A lone tryptophan sits on a strand of this target, a winged helix-turn-helix domain-containing protein from Pseudomonadota. It lends a broad aromatic ring to a site otherwise rich in arginine and histidine. Our binder is a helical miniprotein of 84 residues.

Target: MVNTSRDHPNSGAAQRQRLLHRLRKGPATTIELRRDLDILMPAARVHELRHKHGEPIELVWTEAYTDAGRKHRVGLYLLHSGNGAGS

Starting binder: MREELKRFVREFKRRARYSSDSFERDIGGFMEAYLNEDDEYFKKLILEELIALMIAPERYKERRYRKIVRELLRFLRRERRRMQ

Structure prediction before any mutation:
């Protein structure tokens, strides 16, 4: 666990830490990351995790329905344990 | 305007086919989602996500993408102004 207690509570580093911790528990949609983890722009945080920190995060597209019943394409992020080699 | 968006989506999807870098693949997915989204609230969220991705710190971006990222960012900012 990275100690970020001295940073702003919603700094980029804090958001990346929460995002990574959350994905270790299972997949999460962009809606969930915004709503539940206060990560306003998940794609930018994922890009940083992939390319600065080497995390094997995959984005796939799934469908979600609004209360009005309209279908929307939403991003779903997954952290792989890798293809057997680890991240 | 909508035709210009389709052109950008096709261009990024074509480039993503030849790249092992998830950056281009994700951009293609987000642009396609933006094109196909009819709900203005969700469409604006996708647009903001794309803009944030384009302005992520440049030290993480490969130099080969700098020109197309700037072109796309300029287009996305025009889109954001139009939607306001």
């Amino acid at each position: 666990m990275v100690n970020t207690s001295r940073d702003h509570p919603n700094s980029g580093a804090a958001q990346r830490q929460r995002l990574l911790h959350r994905l270790r528990k299972g997949p999460a949609t962009t809606i969930e990351l915004r709503r539940d983890l206060d990560i306003l722009m998940p794609a930018a945080r994922v890009h940083e995790l992939r390319h600065k920190h080497g995390e094997p995060i995959e984005l796939v597209w799934t469908e979600a329905y609004t209360d009005a019943g309209r279908k929307h394409r939403v991003g779903l992020y997954l952290l792989h344990s890798g293809n057997g080699a680890g991240s | 305007m909508r035709e210009e968006l389709k052109r950008f989506v096709r261009e990024f999807k074509r480039r993503a086919r030849y790249s092992s870098d998830s950056f281009e693949r994700d951009i293609g997915g987000f642009m396609e989602a933006y094109l196909n989204e009819d709900d203005e609230y969700f469409k604006k969220l996708i647009l903001e996500e794309l803009i944030a991705l384009m302005i992520a710190p440049e030290r993480y971006k490969e130099r080969r993408y700098r020109k197309i990222v700037r072109e796309l960012l300029r287009f996305l900012r025009r889109e954001r102004r139009r939607m306001q």

All structures and outcomes here come from computation, with no affinity ever measured. Each design makes a few substitutions in the parent, meaning the best binder so far.

## Design 1: Phe30Tyr/Glu32Gln/Ala33Ser

On the binder's second helix, Phe30 rests against target Ala43, Leu59 and Trp61. Ala33 also meets that tryptophan, and Glu32 forms a salt bridge with target Arg73.

This trio is expected to weaken the complex. Tyr30 gains a hydrogen bond to target Tyr77, and Ser33 one to the backbone of target Arg73, but Gln32 only grazes that arginine. The new bonds may not repay the lost charge pair and the cost of taking hydroxyls out of water.

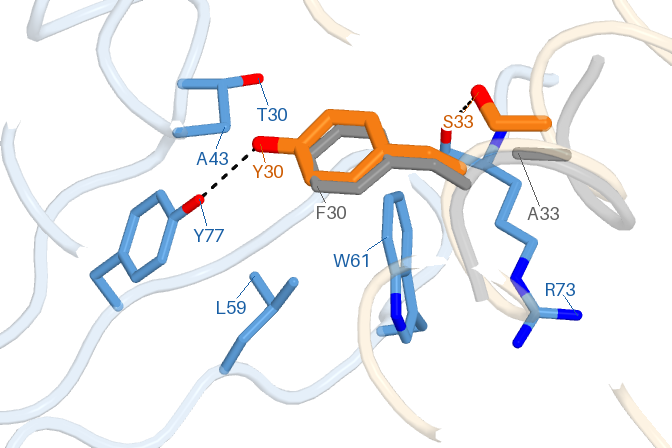
Phe30Tyr and Ala33Ser near target Trp61, Arg73 and Tyr77, with old side chains gray, new ones orange and target residues blue. Throughout, dashed lines are the polar contacts of just the one model drawn; some don't hold up in repeat predictions, and the text doesn't count them.

## Design 2: Phe8Arg/Ser22Pro/Phe42Tyr

Binder Phe8, on the first helix, has no lasting target contact. Ser22, on the second, leans on target Arg50, while Phe42, on the third, brushes target Ile31 and His72.

I'd call this a big predicted winner, and it becomes the parent. Tyr42 settles against target Thr66 and His72, Pro22 keeps the arginine contact, and Arg8 stays off the interface. Elsewhere, binder Glu62 gains a hydrogen bond to target His47, while binder Asp38 loses its salt bridge to target Arg70. Closer packing or a stiffer helix start could help, but the credit can't be divided.

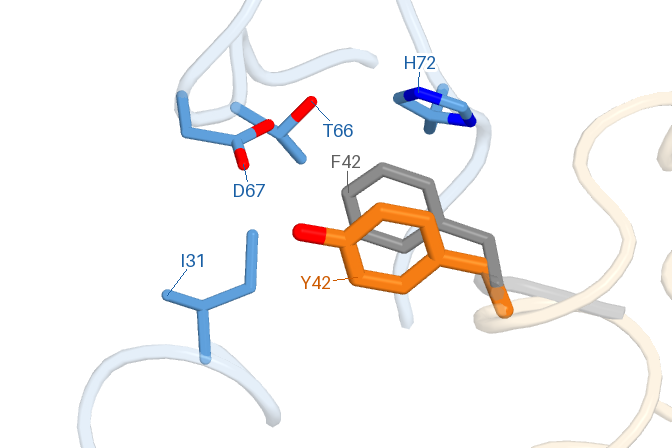
Phe42Tyr beside target Ile31, Thr66, Asp67 and His72.

## Design 3: Ala52Glu/Tyr60Glu

Both positions lie on the binder's third helix. Ala52 touches target Met41, and Tyr60 lies against target Glu48 and Lys52.

Binding-wise, the variant is predicted to improve, and both substitutions carry forward. Binder Glu52 packs against target Met41 and Ala44 and pairs with target Arg45. Binder Glu60 bridges to target Lys52 and touches target His51, though it sits close to the like-charged target Glu48. Matching acids to basic side chains probably outweighs that repulsion.

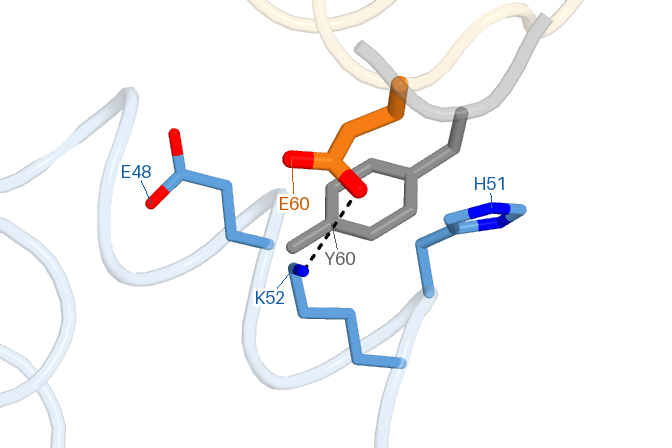
Tyr60Glu among target Glu48, His51 and Lys52.

## Design 4: Gly29Trp/Glu37Ser/Glu49Trp

Binder Gly29 skims target Trp61, and loop residue Glu37 hydrogen-bonds to target His72. On the third helix, Glu49 pairs with target Arg34, touches target Met41 and hydrogen-bonds to the backbone of target Ala43.

Note that these substitutions are expected to weaken the complex sharply. No reliable binding arrangement emerges, so any explanation is tentative. Tryptophan can't reproduce Glu49's charged anchor, and may be too bulky in place of glycine.

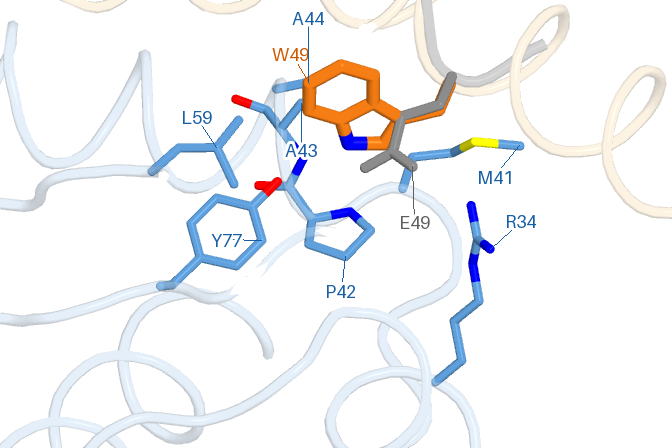
Glu49Trp, overlaid on the parent's pose, near target Arg34, Met41 and Ala43.

## Design 5: Asp26Met/Phe30Tyr

On the binder's second helix, Asp26 pairs with target Arg50 and touches target Leu59. Phe30 occupies the neighboring hydrophobic patch.

I'd call this pair a heavy loser for predicted binding. The model can't place it with confidence. Methionine forfeits the salt bridge, and Tyr30 again brings a hydroxyl to a greasy surface; either could be responsible.

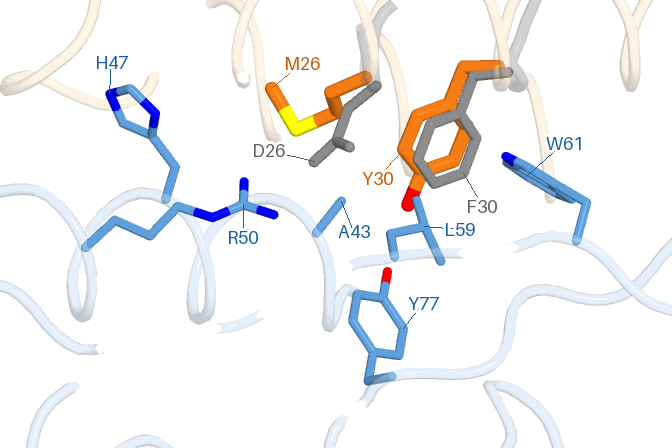
Asp26Met and Phe30Tyr, superimposed on the parent's pose, with target Arg50, Leu59 and Trp61.

## Design 6: Phe23Asn/Tyr65Trp

Phe23, on the binder's second helix, rests on target His47, which the binder's loop residue Tyr65 just reaches.

Modelled binding is badly impaired. Asn23 hydrogen-bonds to target His47, Arg50 and His51, but Trp65 finds no stable contact, and binder Ala56 leaves target Ala44. Polar bonds may be a poor trade for phenylalanine's broad, nonpolar face.

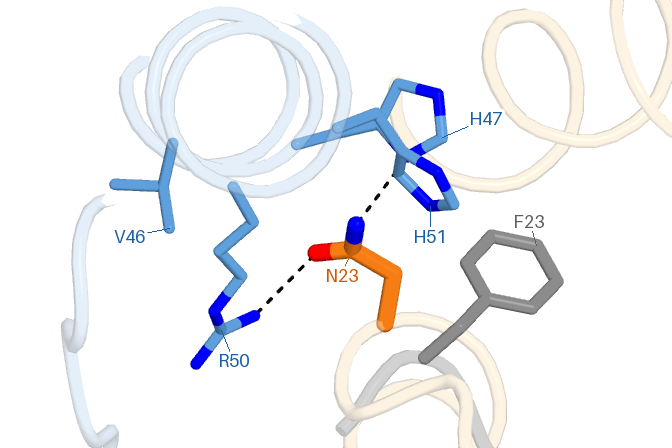
Phe23Asn next to target His47, Arg50 and His51.

## Design 7: Glu48Ile/Arg59Tyr

On the third helix, binder Glu48 lies against target Met41. Binder Arg59 pairs with the target's own Glu48, while sitting near the positive target Arg45.

The pair is expected to leave the complex much weaker, and its placement is uncertain. Tyrosine would remove a repulsion but also a salt bridge, which may matter more. Isoleucine is also less suited to a helix than glutamate.

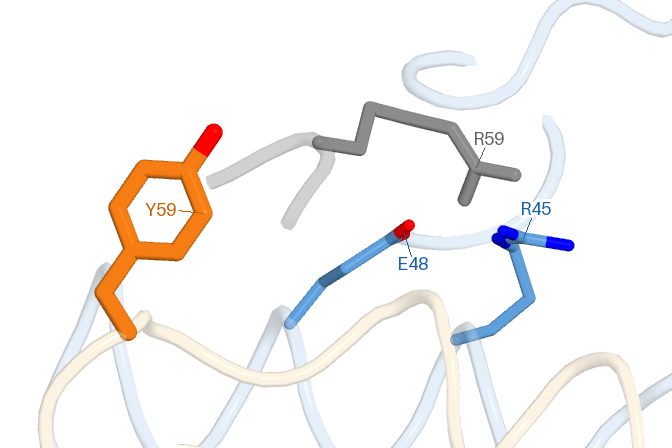
Arg59Tyr, laid onto the parent's pose, beside target Arg45 and Glu48.

## Design 8: Glu32Met/Asp39Leu

In this parent, binder Glu32 makes only glancing contact with target Arg73. Loop residue Asp39 nestles against target Arg70 in a salt bridge.

I'd call this a major predicted loss, with no trustworthy docking to inspect. Both substitutions remove negative charge near arginines, and I suspect Asp39's closer partnership is the costlier to lose.

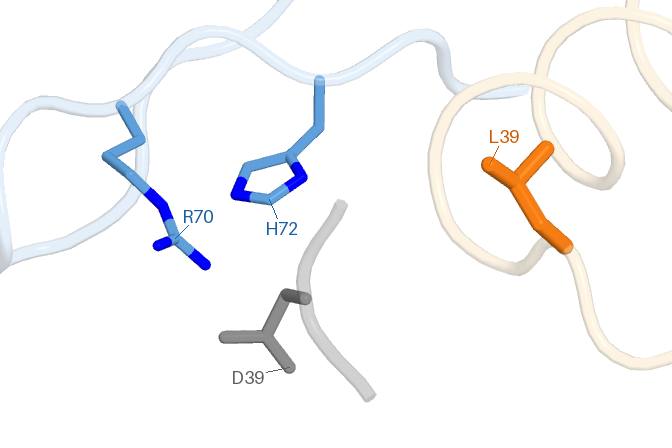
Asp39Leu, placed on the parent's pose, near target Arg70 and His72.

## Design 9: Phe23Leu/Glu62Gly

Binder Phe23 packs against target His47. Glu62, in the loop after the third helix, hydrogen-bonds to target His47 and His51.

For binding, the prediction is far worse. Leu23 still touches the histidine, but Gly62 makes no steady contact. Binder Glu60 picks up a hydrogen bond to target His47, while binder Glu37 loses its bond to target His72. Removing Glu62's reach may unsettle the wider interface, though the missing ring could contribute.

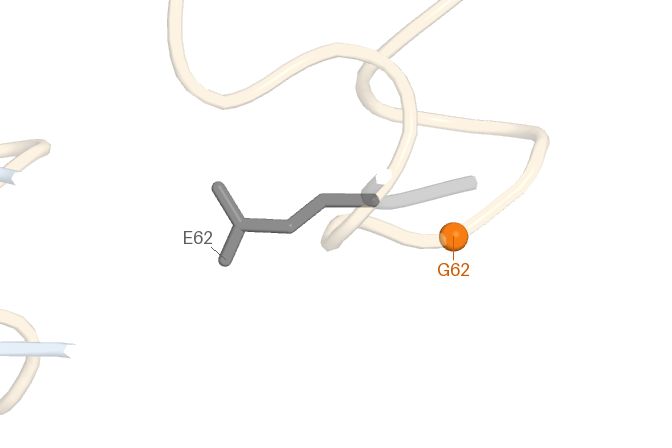
Glu62Gly, with the parent laid onto the new pose and no target residue near enough to draw.

## Design 10: Leu45Asp/Glu48Phe/Glu52Val

Along the binder's third helix, Leu45 grazes target Arg34, Glu48 and Glu52 flank target Met41, and Glu52 also pairs with target Arg45.

Expect a much weaker complex here. Asp45 gains a salt bridge to target Arg34, and Phe48 and Val52 both keep contact with the methionine. However, the bridges to target Arg45 and Lys52 vanish. Extra hydrophobicity apparently can't replace those pairings, and aspartate and valine may also destabilize the helix.

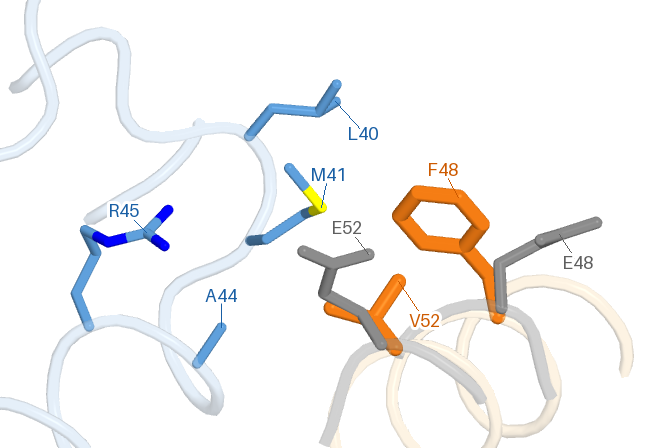
Glu48Phe and Glu52Val around target Met41, Ala44 and Arg45.

## Design 11: Phe23Gly/Glu37Leu/Glu62Asp

All these binder positions face target histidines: Phe23 meets His47, Glu37 bonds to His72, and Glu62 bonds to His47 and His51.

I'd call the trio a severe loser in the model, which finds no convincing fit. Glycine removes the ring, leucine's side chain can't hydrogen-bond, and aspartate keeps the charge but may fall short of its partners.

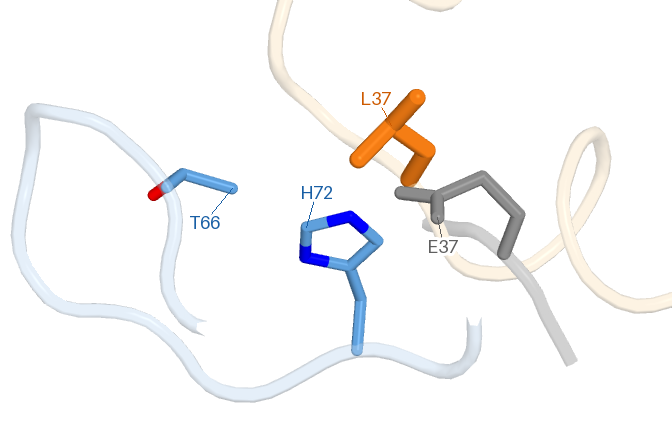
Glu37Leu beside target Thr66 and His72.

## Design 12: Phe23Tyr/Glu49Arg

Binder Phe23 sits on target His47, while binder Glu49 links target Arg34 with the backbone of target Ala43.

Predicted binding falls steeply, and the pose is unresolved. Reversing the charge beside an arginine looks the likelier cause, although even tyrosine's modest addition can't be cleared.

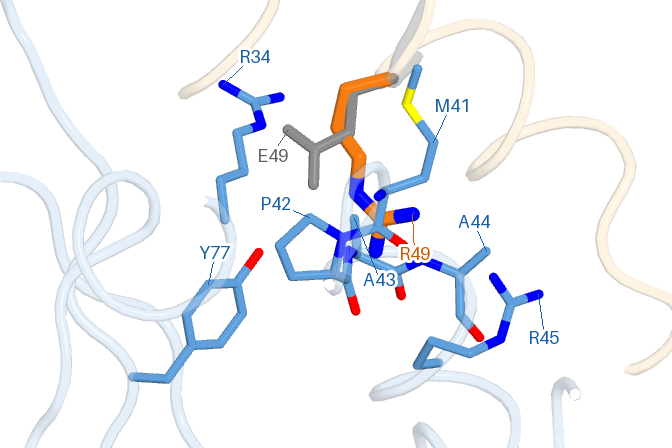
Glu49Arg, overlaid on the parent's pose, near target Arg34, Ala43 and Arg45.

## Design 13: Tyr42Phe/Glu62Tyr

Binder Tyr42 lies against target His72, and binder Glu62 holds target His47 and His51.

This pair is expected to weaken the complex greatly. Phe42 still packs against target His72 and also meets target Thr66, whereas Tyr62 has no lasting partner. Binder Ala56 and Glu60 lose packing too. That points toward position 62, without isolating the value of Tyr42's hydroxyl.

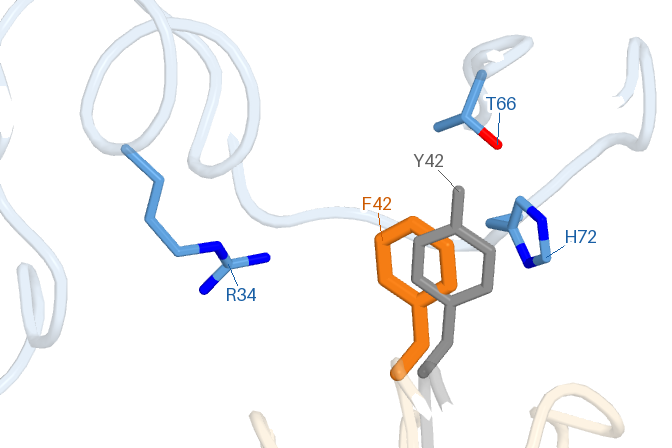
Tyr42Phe with target Arg34, Thr66 and His72.

## Design 14: Gly29Glu/Pro57Leu/Arg59Glu

Binder Gly29 lies just beside target Trp61. On the third helix, Pro57 touches target His47 and Arg59 pairs with target Glu48.

I'd call this a large predicted setback, with no dependable pose. Binder Glu59 would face another acid, so adding negative charge needn't help everywhere. Crowding at position 29 or a reshaped backbone at 57 could also matter.

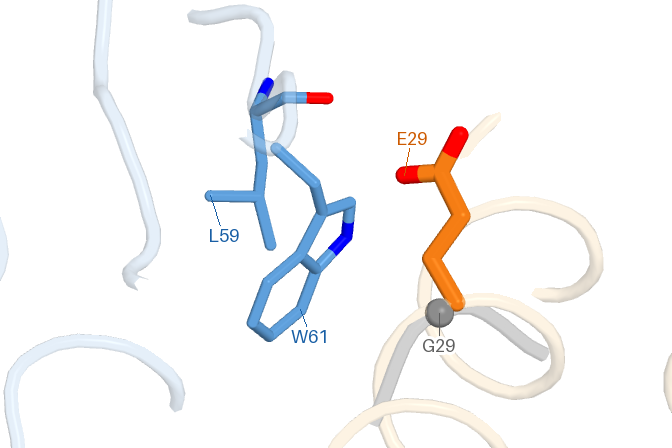
Gly29Glu, superimposed on the parent's pose, by target Leu59 and Trp61.

## Design 15: Asp39Trp/Glu49Leu/Glu62Asn

These binder acids span the site: Asp39 pairs with target Arg70, Glu49 with target Arg34, and Glu62 bonds to target His47 and His51.

Binding-wise, the variant is predicted to be severely impaired. It has no well-defined placement, plausibly because neutral side chains surrender charged anchors across a largely basic surface.

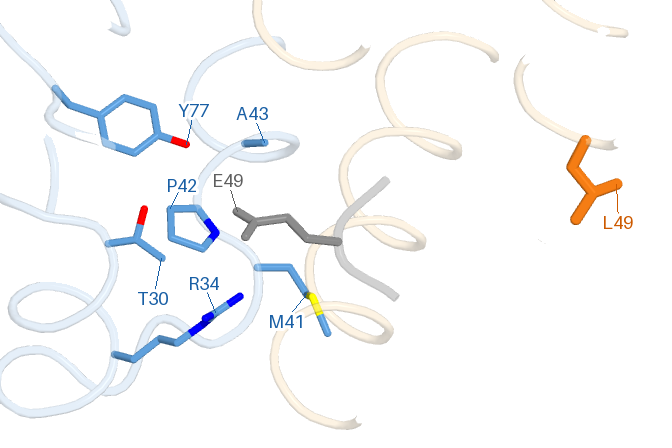
Glu49Leu, laid onto the parent's pose, near target Arg34, Met41 and Ala43.

## Design 16: Gly29Met/Asp39Glu/Glu62His

Binder Gly29 borders target Trp61, Asp39 engages target Arg70, and Glu62 reaches target His47 and His51.

These substitutions are expected to leave a far weaker complex, and the model settles on no clear arrangement. Glu39 preserves the charge but changes its reach, His62 gives up the carboxylate, and Met29 adds bulk. Any of these might spoil the fit.

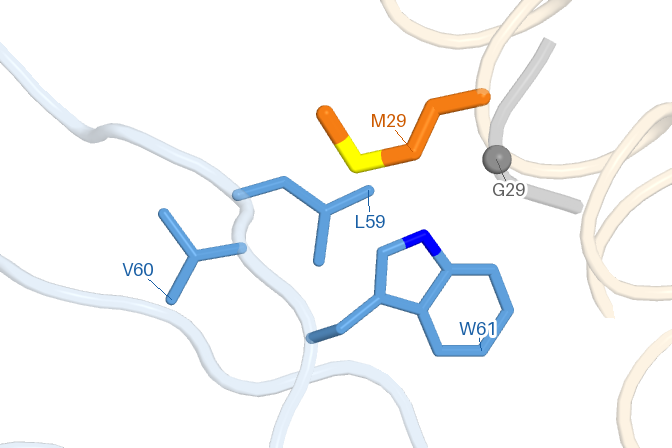
Gly29Met beside target Leu59, Val60 and Trp61.

## What the target wants

The best binder is design 3, carrying Phe8Arg/Ser22Pro/Phe42Tyr/Ala52Glu/Tyr60Glu. Its modelled interface is confident, and its predicted binding is far better than the starting binder's.

Final binder: MREELKRRVREFKRRARYSSDPFERDIGGFMEAYLNEDDEYYKKLILEELIELMIAPEREKERRYRKIVRELLRFLRRERRRMQ

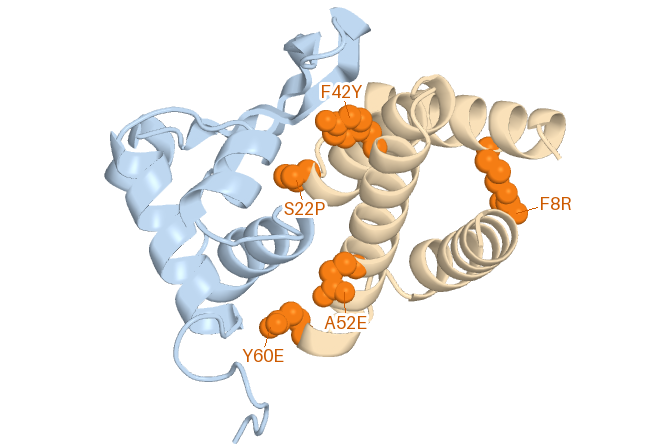
The final complex, with the target pale blue, the binder pale orange and side chains that differ from the start as orange spheres.

The predictions favor well-placed acids around a compact set of nonpolar contacts. Binder Asp26, Asp39, Glu49, Glu52 and Glu60 pair with target Arg50, Arg70, Arg34, Arg45 and Lys52, respectively. Binder Glu37 and Glu62 hydrogen-bond to the target's histidines, while binder Arg59 answers target Glu48.

For packing, they favor binder Phe30 and a small Ala33 against target Trp61, with Phe23, Leu53 and Pro57 around target His47. Binder Tyr42 supplies a ring against target His72, and Pro22 rests on target Arg50.

They disfavor neutralizing or reversing the paired charges, enlarging binder Gly29, and replacing binder Phe23 or Glu62, even with close relatives. New hydrogen bonds alone are no guarantee of better predicted binding. Because every design changes several positions, these preferences remain inferences from combinations.